Client: The target is an ATP-dependent endonuclease from Pseudomonadota: MPADFKCGSGVIAIKEDGVHIIAIGGTSFRRYLELARLLENRVAALRDNDGNYQQNCDERYADVICSRSRVFADRDNTRSTFEISLYQDNADLCDTLFRGPRRTLTVQEYMLANKAEAAFRLLQLHAGELTVPDYIQEALAWIRE

The starting binder is: QKEIISVYVKKDENGNPYFLVIIRDKKTGEVTIEKVDPKDLNKLVKYSSAALLFLMYLGAKQQ

The two are predicted to dock like this:
Amino acid sequence: MPADFKCGSGVIAIKEDGVHIIAIGGTSFRRYLELARLLENRVAALRDNDGNYQQNCDERYADVICSRSRVFADRDNTRSTFEISLYQDNADLCDTLFRGPRRTLTVQEYMLANKAEAAFRLLQLHAGELTVPDYIQEALAWIRE
Amino acid sequence: QKEIISVYVKKDENGNPYFLVIIRDKKTGEVTIEKVDPKDLNKLVKYSSAALLFLMYLGAKQQ
């Protein structure tokens, strides 16, 4: 089951008394969206587009989406994962923070190899300067409505 | 090995955000719930994804 975590992994946010964020592994998105019709709460599903937004994020879920649920992902197929979107929206900041004269990886490759730790360091040091990828902001705005 | 299953972003009686973090041990299936303040988010990094950390931070900041 966990073999597909990188492909299609994501997060479900549910509006309740606050926000409940659920870490969703690979193939579980559809099943959870099917169940969301019974929750009566607003649900935002966030995932990587994995290089094909239309197929992976739009068409795949069209038959299970209801008025209180929505899938959010980057619409640019060249920005296939959150880390790529984050880097591209903050390239100068990331280059400054993560460059090293002895590194063999590009900054983007470093961020992909060190996902959570790179993201945390950006938040810890530069949260006020970050440009949050649009689809993340859209999901937060929608879940709060 | 442990993984975060879910996080509730909540407010205390003074309106300050905090997290209730539900963690599963992948080998035993044991589930624990930990209260984590935003200032202690670093303690969750090794169990988290980048997107999850960003959503937790932004959810707490925008409260």
């Amino acid at each position: 089951m966990p073999a597909d975590f990188k492909c299609g992994s994501g997060v479900i946010a549910i509006k309740e008394d606050g926000v409940h964020i659920i870490a969703i592994g690979g193939t579980s998105f559809r099943r959870y969206l099917e169940l969301a019709r019974l929750l009566e709460n607003r649900v935002a599903a966030l995932r990587d587009n994995d290089g094909n937004y239309q197929q992976n994020c739009d068409e795949r879920y069209a038959d299970v989406i209801c008025s209180r649920s929505r899938v959010f992902a980057d619409r640019d197929n060249t920005r296939s994962t959150f880390e790529i979107s984050l880097y591209q929206d903050n390239a100068d900041l990331c280059d400054t923070l993560f460059r090293g004269p002895r590194r063999t990886l590009t900054v983007q490759e470093y961020m992909l190899a060190n996902k959570a730790e790179a993201a945390f360091r950006l938040l810890q040091l530069h949260a006020g300067e970050l440009t949050v990828p649009d689809y993340i902001q859209e999901a937060l705005a929608w879940i709060r409505e | 090995q442990k993984e975060i299953i879910s996080v509730y972003v909540k407010k205390d009686e003074n309106g300050n955000p905090y997290f209730l973090v539900i963690i599963r041990d992948k080998k035993t299936g044991e589930v624990t719930i930990e209260k984590v303040d935003p200032k202690d988010l670093n303690k969750l990094v090794k169990y988290s994804s980048a997107a999850l950390l960003f959503l937790m931070y932004l959810g707490a900041k925008q409260q």

Consultant: Every structure and binding outcome here comes from prediction, not measurement.

Client: What does p.Ser48Trp + p.Met56Phe do to the binder?

Consultant: Predicted binding is far weaker. Loop residue Ser48 only grazes target Ala116, as Met56 in helix 2 does target Ile21. With two aromatic replacements, the binder has no reliable placement, perhaps for lack of room.

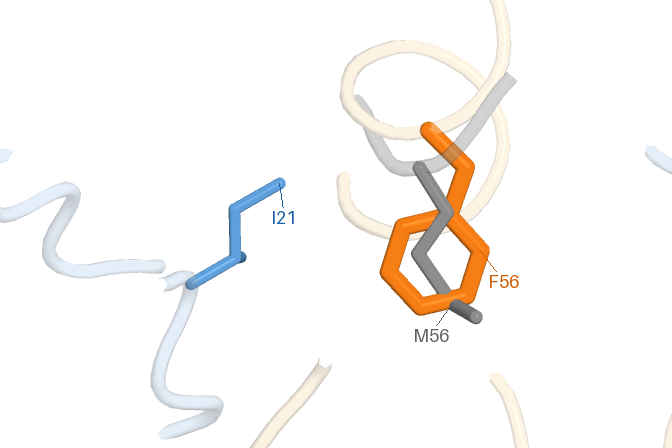
Binder p.Met56Phe beside target Ile21, with the old side chain gray, the new one orange and target residues blue. Only one of the repeated predictions is pictured each time, with dashes for its possible hydrogen bonds; the text counts only contacts that most of the models share.

Client: And p.Tyr8Thr + p.Ser48Ile?

Consultant: This variant is predicted to bind much worse. Tyr8, in strand 1, hydrogen-bonds to target His20 and rests against it. Threonine may be too short to do likewise, or position 48 may dislike bulk; the new complex is too uncertain to tell.

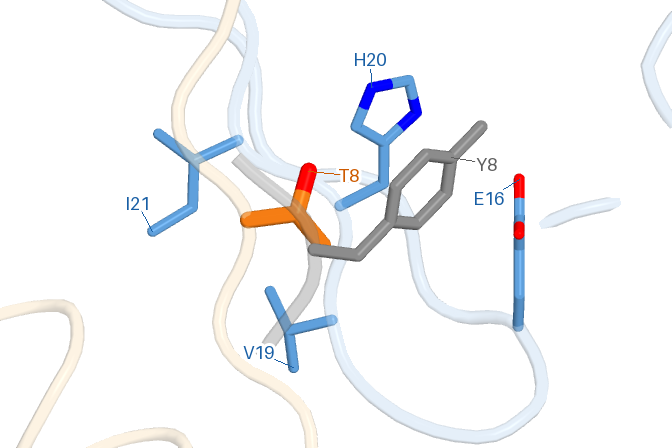
Binder p.Tyr8Thr, overlaid on the earlier pose, near target Glu16 and His20.

Client: What about p.Ile5Met + p.Ser49Leu?

Consultant: It is expected to reduce affinity sharply, so the starting design remains the running best. Ile5 pairs backbone to backbone with target Ala23, and loop residue Ser49 brushes target Ala116. No convincing arrangement emerges afterward, possibly because leucine crowds the loop.

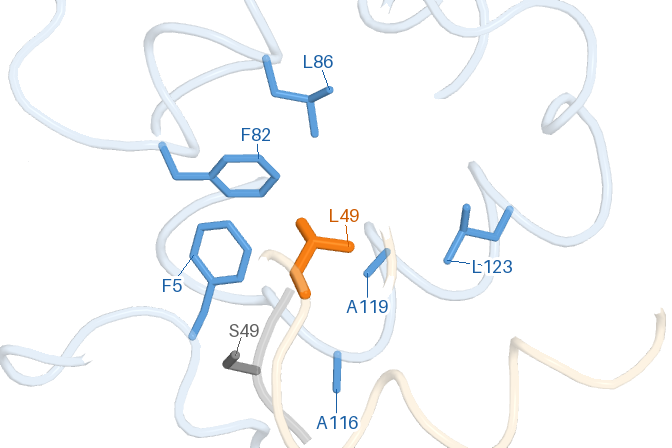
Binder p.Ser49Leu near target Phe82, Ala116 and Ala119.

Client: How does p.Ala50Gly + p.Gly59Ile fare?

Consultant: It is predicted to improve binding and becomes the running best. In helix 2, Gly50 loosens alanine's contact with target Phe82 and Lys115. Position 59, previously without a steady partner, now reaches target Val19, Ile21 and Leu140, though binder Leu55 loses Leu140. Covering that hydrophobic patch plausibly helps, but neither change is tested alone.

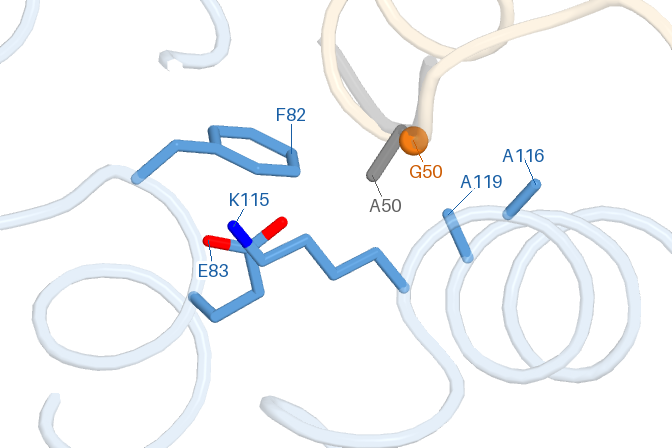
Binder p.Ala50Gly near target Phe82 and Lys115.

Client: What happens with p.Leu41Glu + p.Met56His + p.Gln62Met?

Consultant: Predicted binding is much weaker, with no dependable pose. Leu41 and Met56 lightly touch target Phe120 and Ile21, respectively, which may be poor neighbours for polar replacements. Gln62 lies against target Arg144 and hydrogen-bonds to the backbone of target Leu140, a bond methionine's side chain cannot supply.

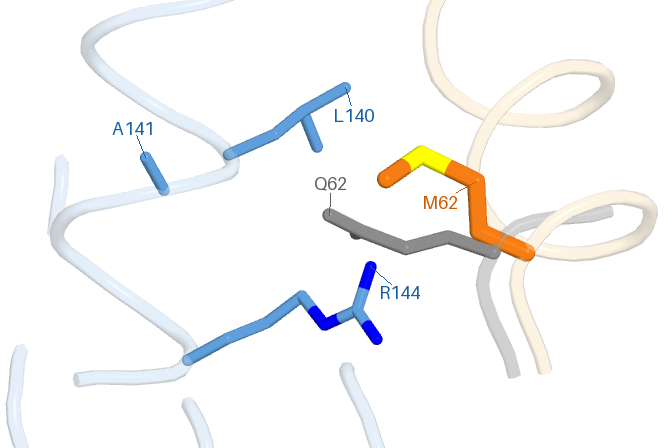
Binder p.Gln62Met near target Leu140, Ala141 and Arg144.

Client: And p.Tyr8His + p.Ala51Leu?

Consultant: This is expected to be a stronger binder, and both changes carry forward. His8 still lies against target His20 and adds hydrogen bonds to the target backbone at Glu16 and Asp17. Leu51 keeps alanine's contact with target Phe82 while reaching target Gly10, Val11 and Ile136. Polar anchoring, fuller hydrophobic packing or both could be responsible.

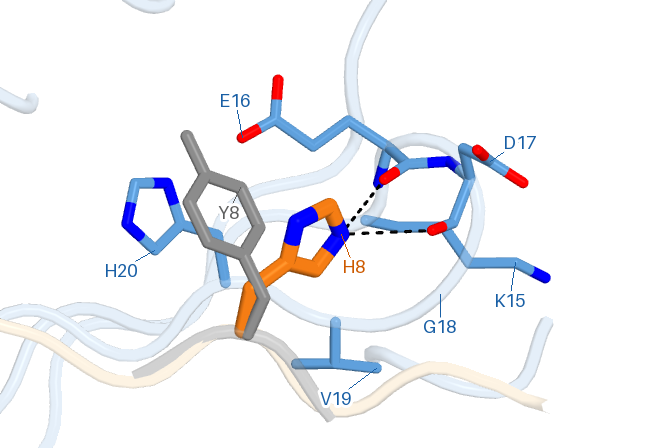
Binder p.Tyr8His near target Glu16, Asp17 and His20.

Client: What of p.Leu51Pro + p.Leu52Val?

Consultant: The pair is predicted to impair binding. Position 51 retains only target Phe82, and position 52 keeps target Ile21 but loses Val11. Shorter side chains probably cover this surface less well, and proline may also disturb the helix.

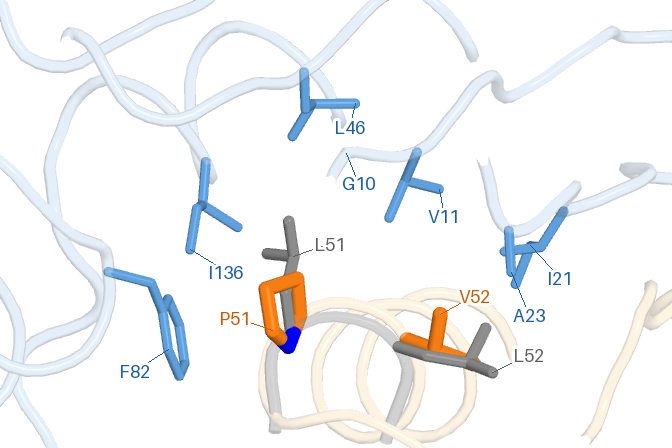
Binder p.Leu51Pro + p.Leu52Val near target Val11, Ile21 and Phe82.

Client: How about p.Val9Ile + p.Gly50Ser?

Consultant: Predicted binding is about the same, so neither is kept. Ile9 preserves backbone pairing with target Val19 and adds contact with Ile21. Ser50 sits more firmly than glycine against target Phe82 and Lys115, and hydrogen-bonds to target Glu83. Binder Leu51, Leu52 and Leu53 each lose a partner, which may offset the gains.

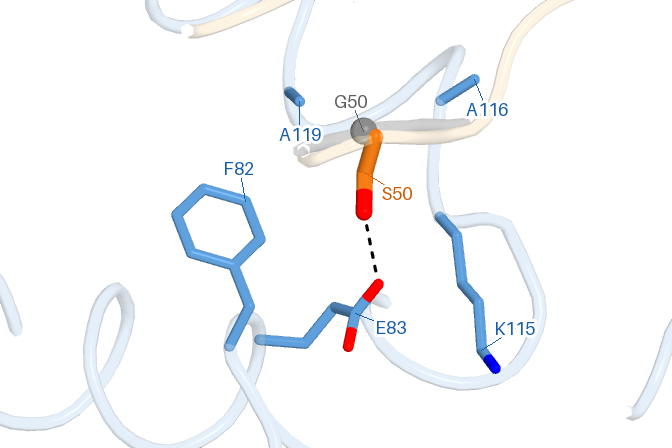
Binder p.Gly50Ser near target Phe82, Glu83 and Lys115.

Client: And p.Leu53Glu + p.Ile59Arg?

Consultant: That is expected to be a far weaker binder, with no trustworthy placement. Leu53 rests on target Ala116, and Ile59 on target Val19, Ile21 and Leu140. Burying charges against these nonpolar residues is probably costly, since they shed water without gaining a partner.

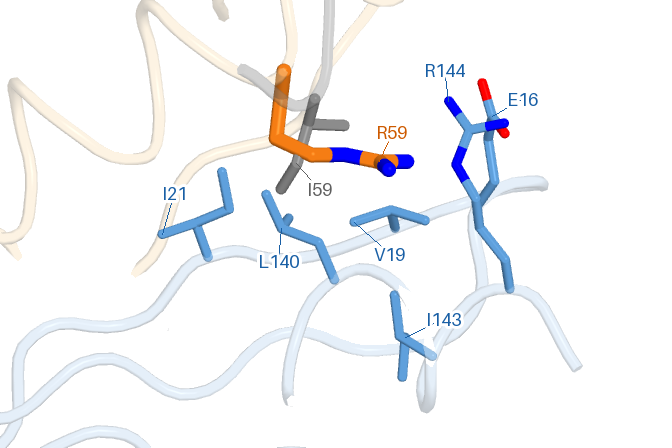
Binder p.Ile59Arg near target Val19, Ile21 and Leu140.

Client: What does p.Val7Thr + p.Val45Ala + p.Leu58Tyr give?

Consultant: Expected affinity is essentially unchanged, and the running best stands. Thr7 keeps the backbone bond to target Ile21, which needs no particular side chain. In helix 1, Ala45 retains target Phe120 but gives up Ala116 and Glu117. Tyr58 adds target Leu123 to leucine's partners, Val132 and Leu140, perhaps compensating.

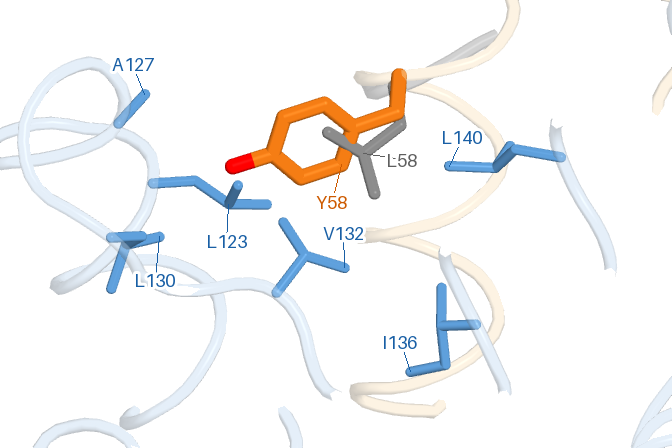
Binder p.Leu58Tyr near target Leu123, Val132 and Leu140.

Client: And p.Val31Thr + p.Glu34Leu + p.Asn42Lys?

Consultant: Predicted binding is stronger, making this the running best. Positions 31 and 34, in strand 3, have no lasting target contact before or after, and Lys42 leans on target Phe120 as asparagine does. Binder Gln62 gains a hydrogen bond to the backbone of target Leu140, while binder Ser6 and Leu51 lose contacts. These shifts do not explain the improvement.

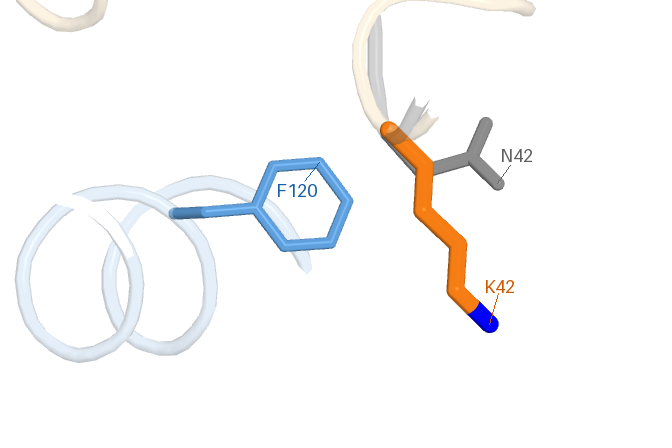
Binder p.Asn42Lys beside target Phe120.

Client: How does p.Ile5Leu + p.Gly50Trp compare?

Consultant: It is predicted to bind far worse. Leu5 maintains the backbone bond to target Ala23. Where glycine only skims the surface, Trp50 presses on target residues including Phe82, Leu86, Met111 and Ala119. However, binder Leu53 loses target Ala116 and binder Phe54 loses target Leu123, suggesting that the large ring unseats helix 2.

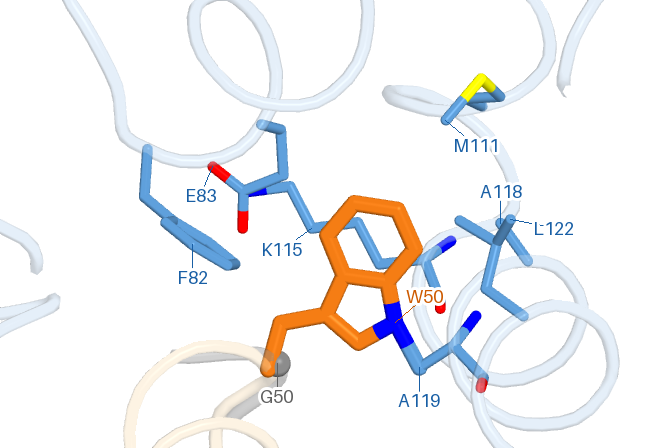
Binder p.Gly50Trp near target Phe82, Met111 and Ala119.

Client: What about p.Leu51Phe + p.Phe54Ile?

Consultant: Predicted binding hardly moves, so the pair is left out. Phe51 extends beyond target Phe82 to Ser9, Val11, Leu46 and Ile136. Ile54 loses target Leu86, Leu130 and Val132 while gaining Ala119. Moving the aromatic bulk along the helix may simply trade one hydrophobic patch for another.

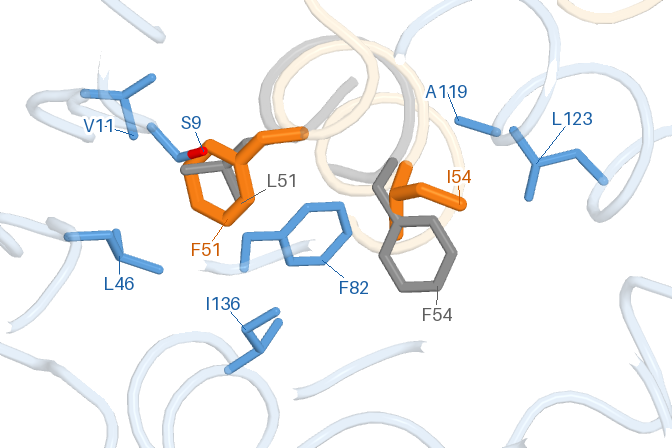
Binder p.Leu51Phe + p.Phe54Ile near target Val11, Phe82 and Leu123.

Client: And p.Leu41Phe + p.Leu53Val + p.Gln63Lys?

Consultant: This variant is predicted to bind about equally well and is not adopted. Phe41 firms up a glancing contact with target Phe120, and Val53 adds target Ala119 and Phe120 to Ala116. Position 63, previously free, just brushes target Arg144. Binder Gln62 loses its hydrogen bond, possibly cancelling the extra packing.

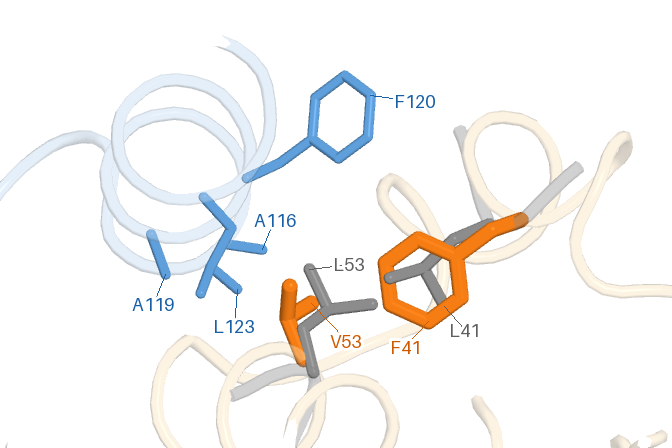
Binder p.Leu53Val + p.Leu41Phe near target Ala116, Ala119 and Phe120.

Client: What comes of p.Ser6Phe + p.His8Asn?

Consultant: Together they are expected to reduce affinity. Phe6 touches target His20 as well as serine's partner, Ile22. Asn8 keeps the hydrogen bond to the backbone of target Asp17 but loses those to target Glu16 and His20, so histidine may bridge this site better.

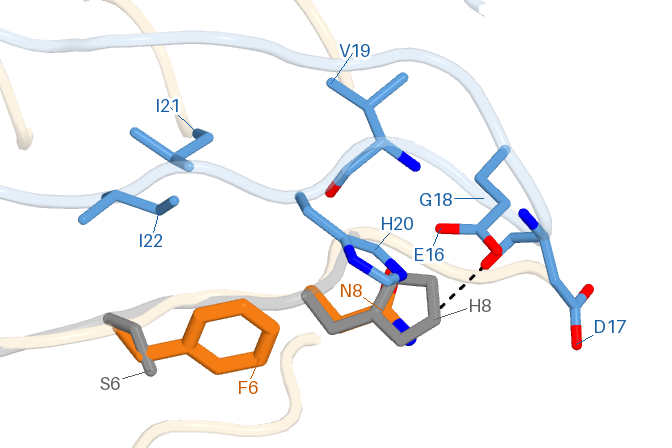
Binder p.His8Asn + p.Ser6Phe near target Glu16, Asp17, His20 and Ile22.

Client: And p.Ser6Glu + p.Leu52Trp?

Consultant: These are predicted to impair binding severely. Position 6 moves from target Ile22 to Val11, while Trp52 loses target Ile21 and picks up Gly10, Ile12 and Ile24. Binder His8 loses its bonds to the target backbone, and binder Ile59 loses target Val19. The added bulk or charge seems to push the binder out of alignment.

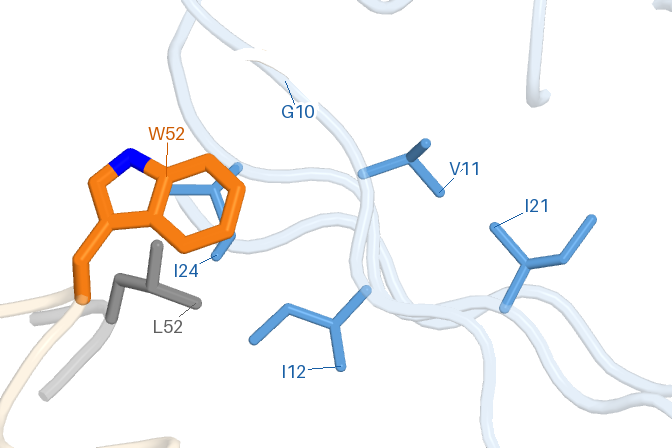
Binder p.Leu52Trp near target Gly10, Val11, Ile12 and Ile24.

Client: Which design is best overall?

Consultant: The one carrying p.Tyr8His + p.Val31Thr + p.Glu34Leu + p.Asn42Lys + p.Ala50Gly + p.Ala51Leu + p.Gly59Ile. It is predicted to bind far better than the start, with a confidently modelled interface.

Its sequence is: QKEIISVHVKKDENGNPYFLVIIRDKKTGETTILKVDPKDLKKLVKYSSGLLLFLMYLIAKQQ

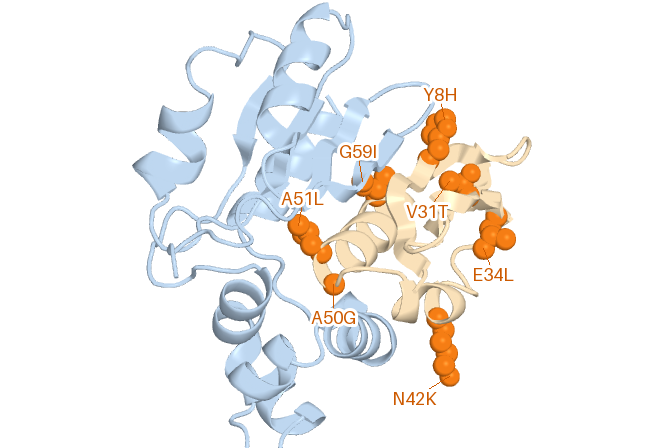
The final complex, with the target pale blue, the binder pale orange and side chains that differ from the start as orange spheres.

Client: What does this target want from a binder?

Consultant: The predictions favor a paired strand beside a hydrophobic helix. Binder positions 5, 7 and 9 make backbone bonds with target Ala23, Ile21 and Val19. Histidine suits position 8, linking the target's Glu16–Asp17 loop with His20, and binder Lys10 forms a salt bridge with target Asp17.

On helix 2, they favor sizeable nonpolar side chains: Leu51 and Phe54 against target Phe82, Leu52 and Leu55 against target Val11, and Leu58 and Ile59 against target Leu140. Binder Lys42, Val45, Leu53 and Tyr57 cover the target helix bearing Ala116, Phe120 and Leu123.

They also favor keeping binder positions 48 to 50 small, and avoiding charge at 53 and 59, proline at 51 and tryptophan at 52. Because the changes come in groups, each preference is an inference. Added contacts appear most useful when the strand and helix both stay seated.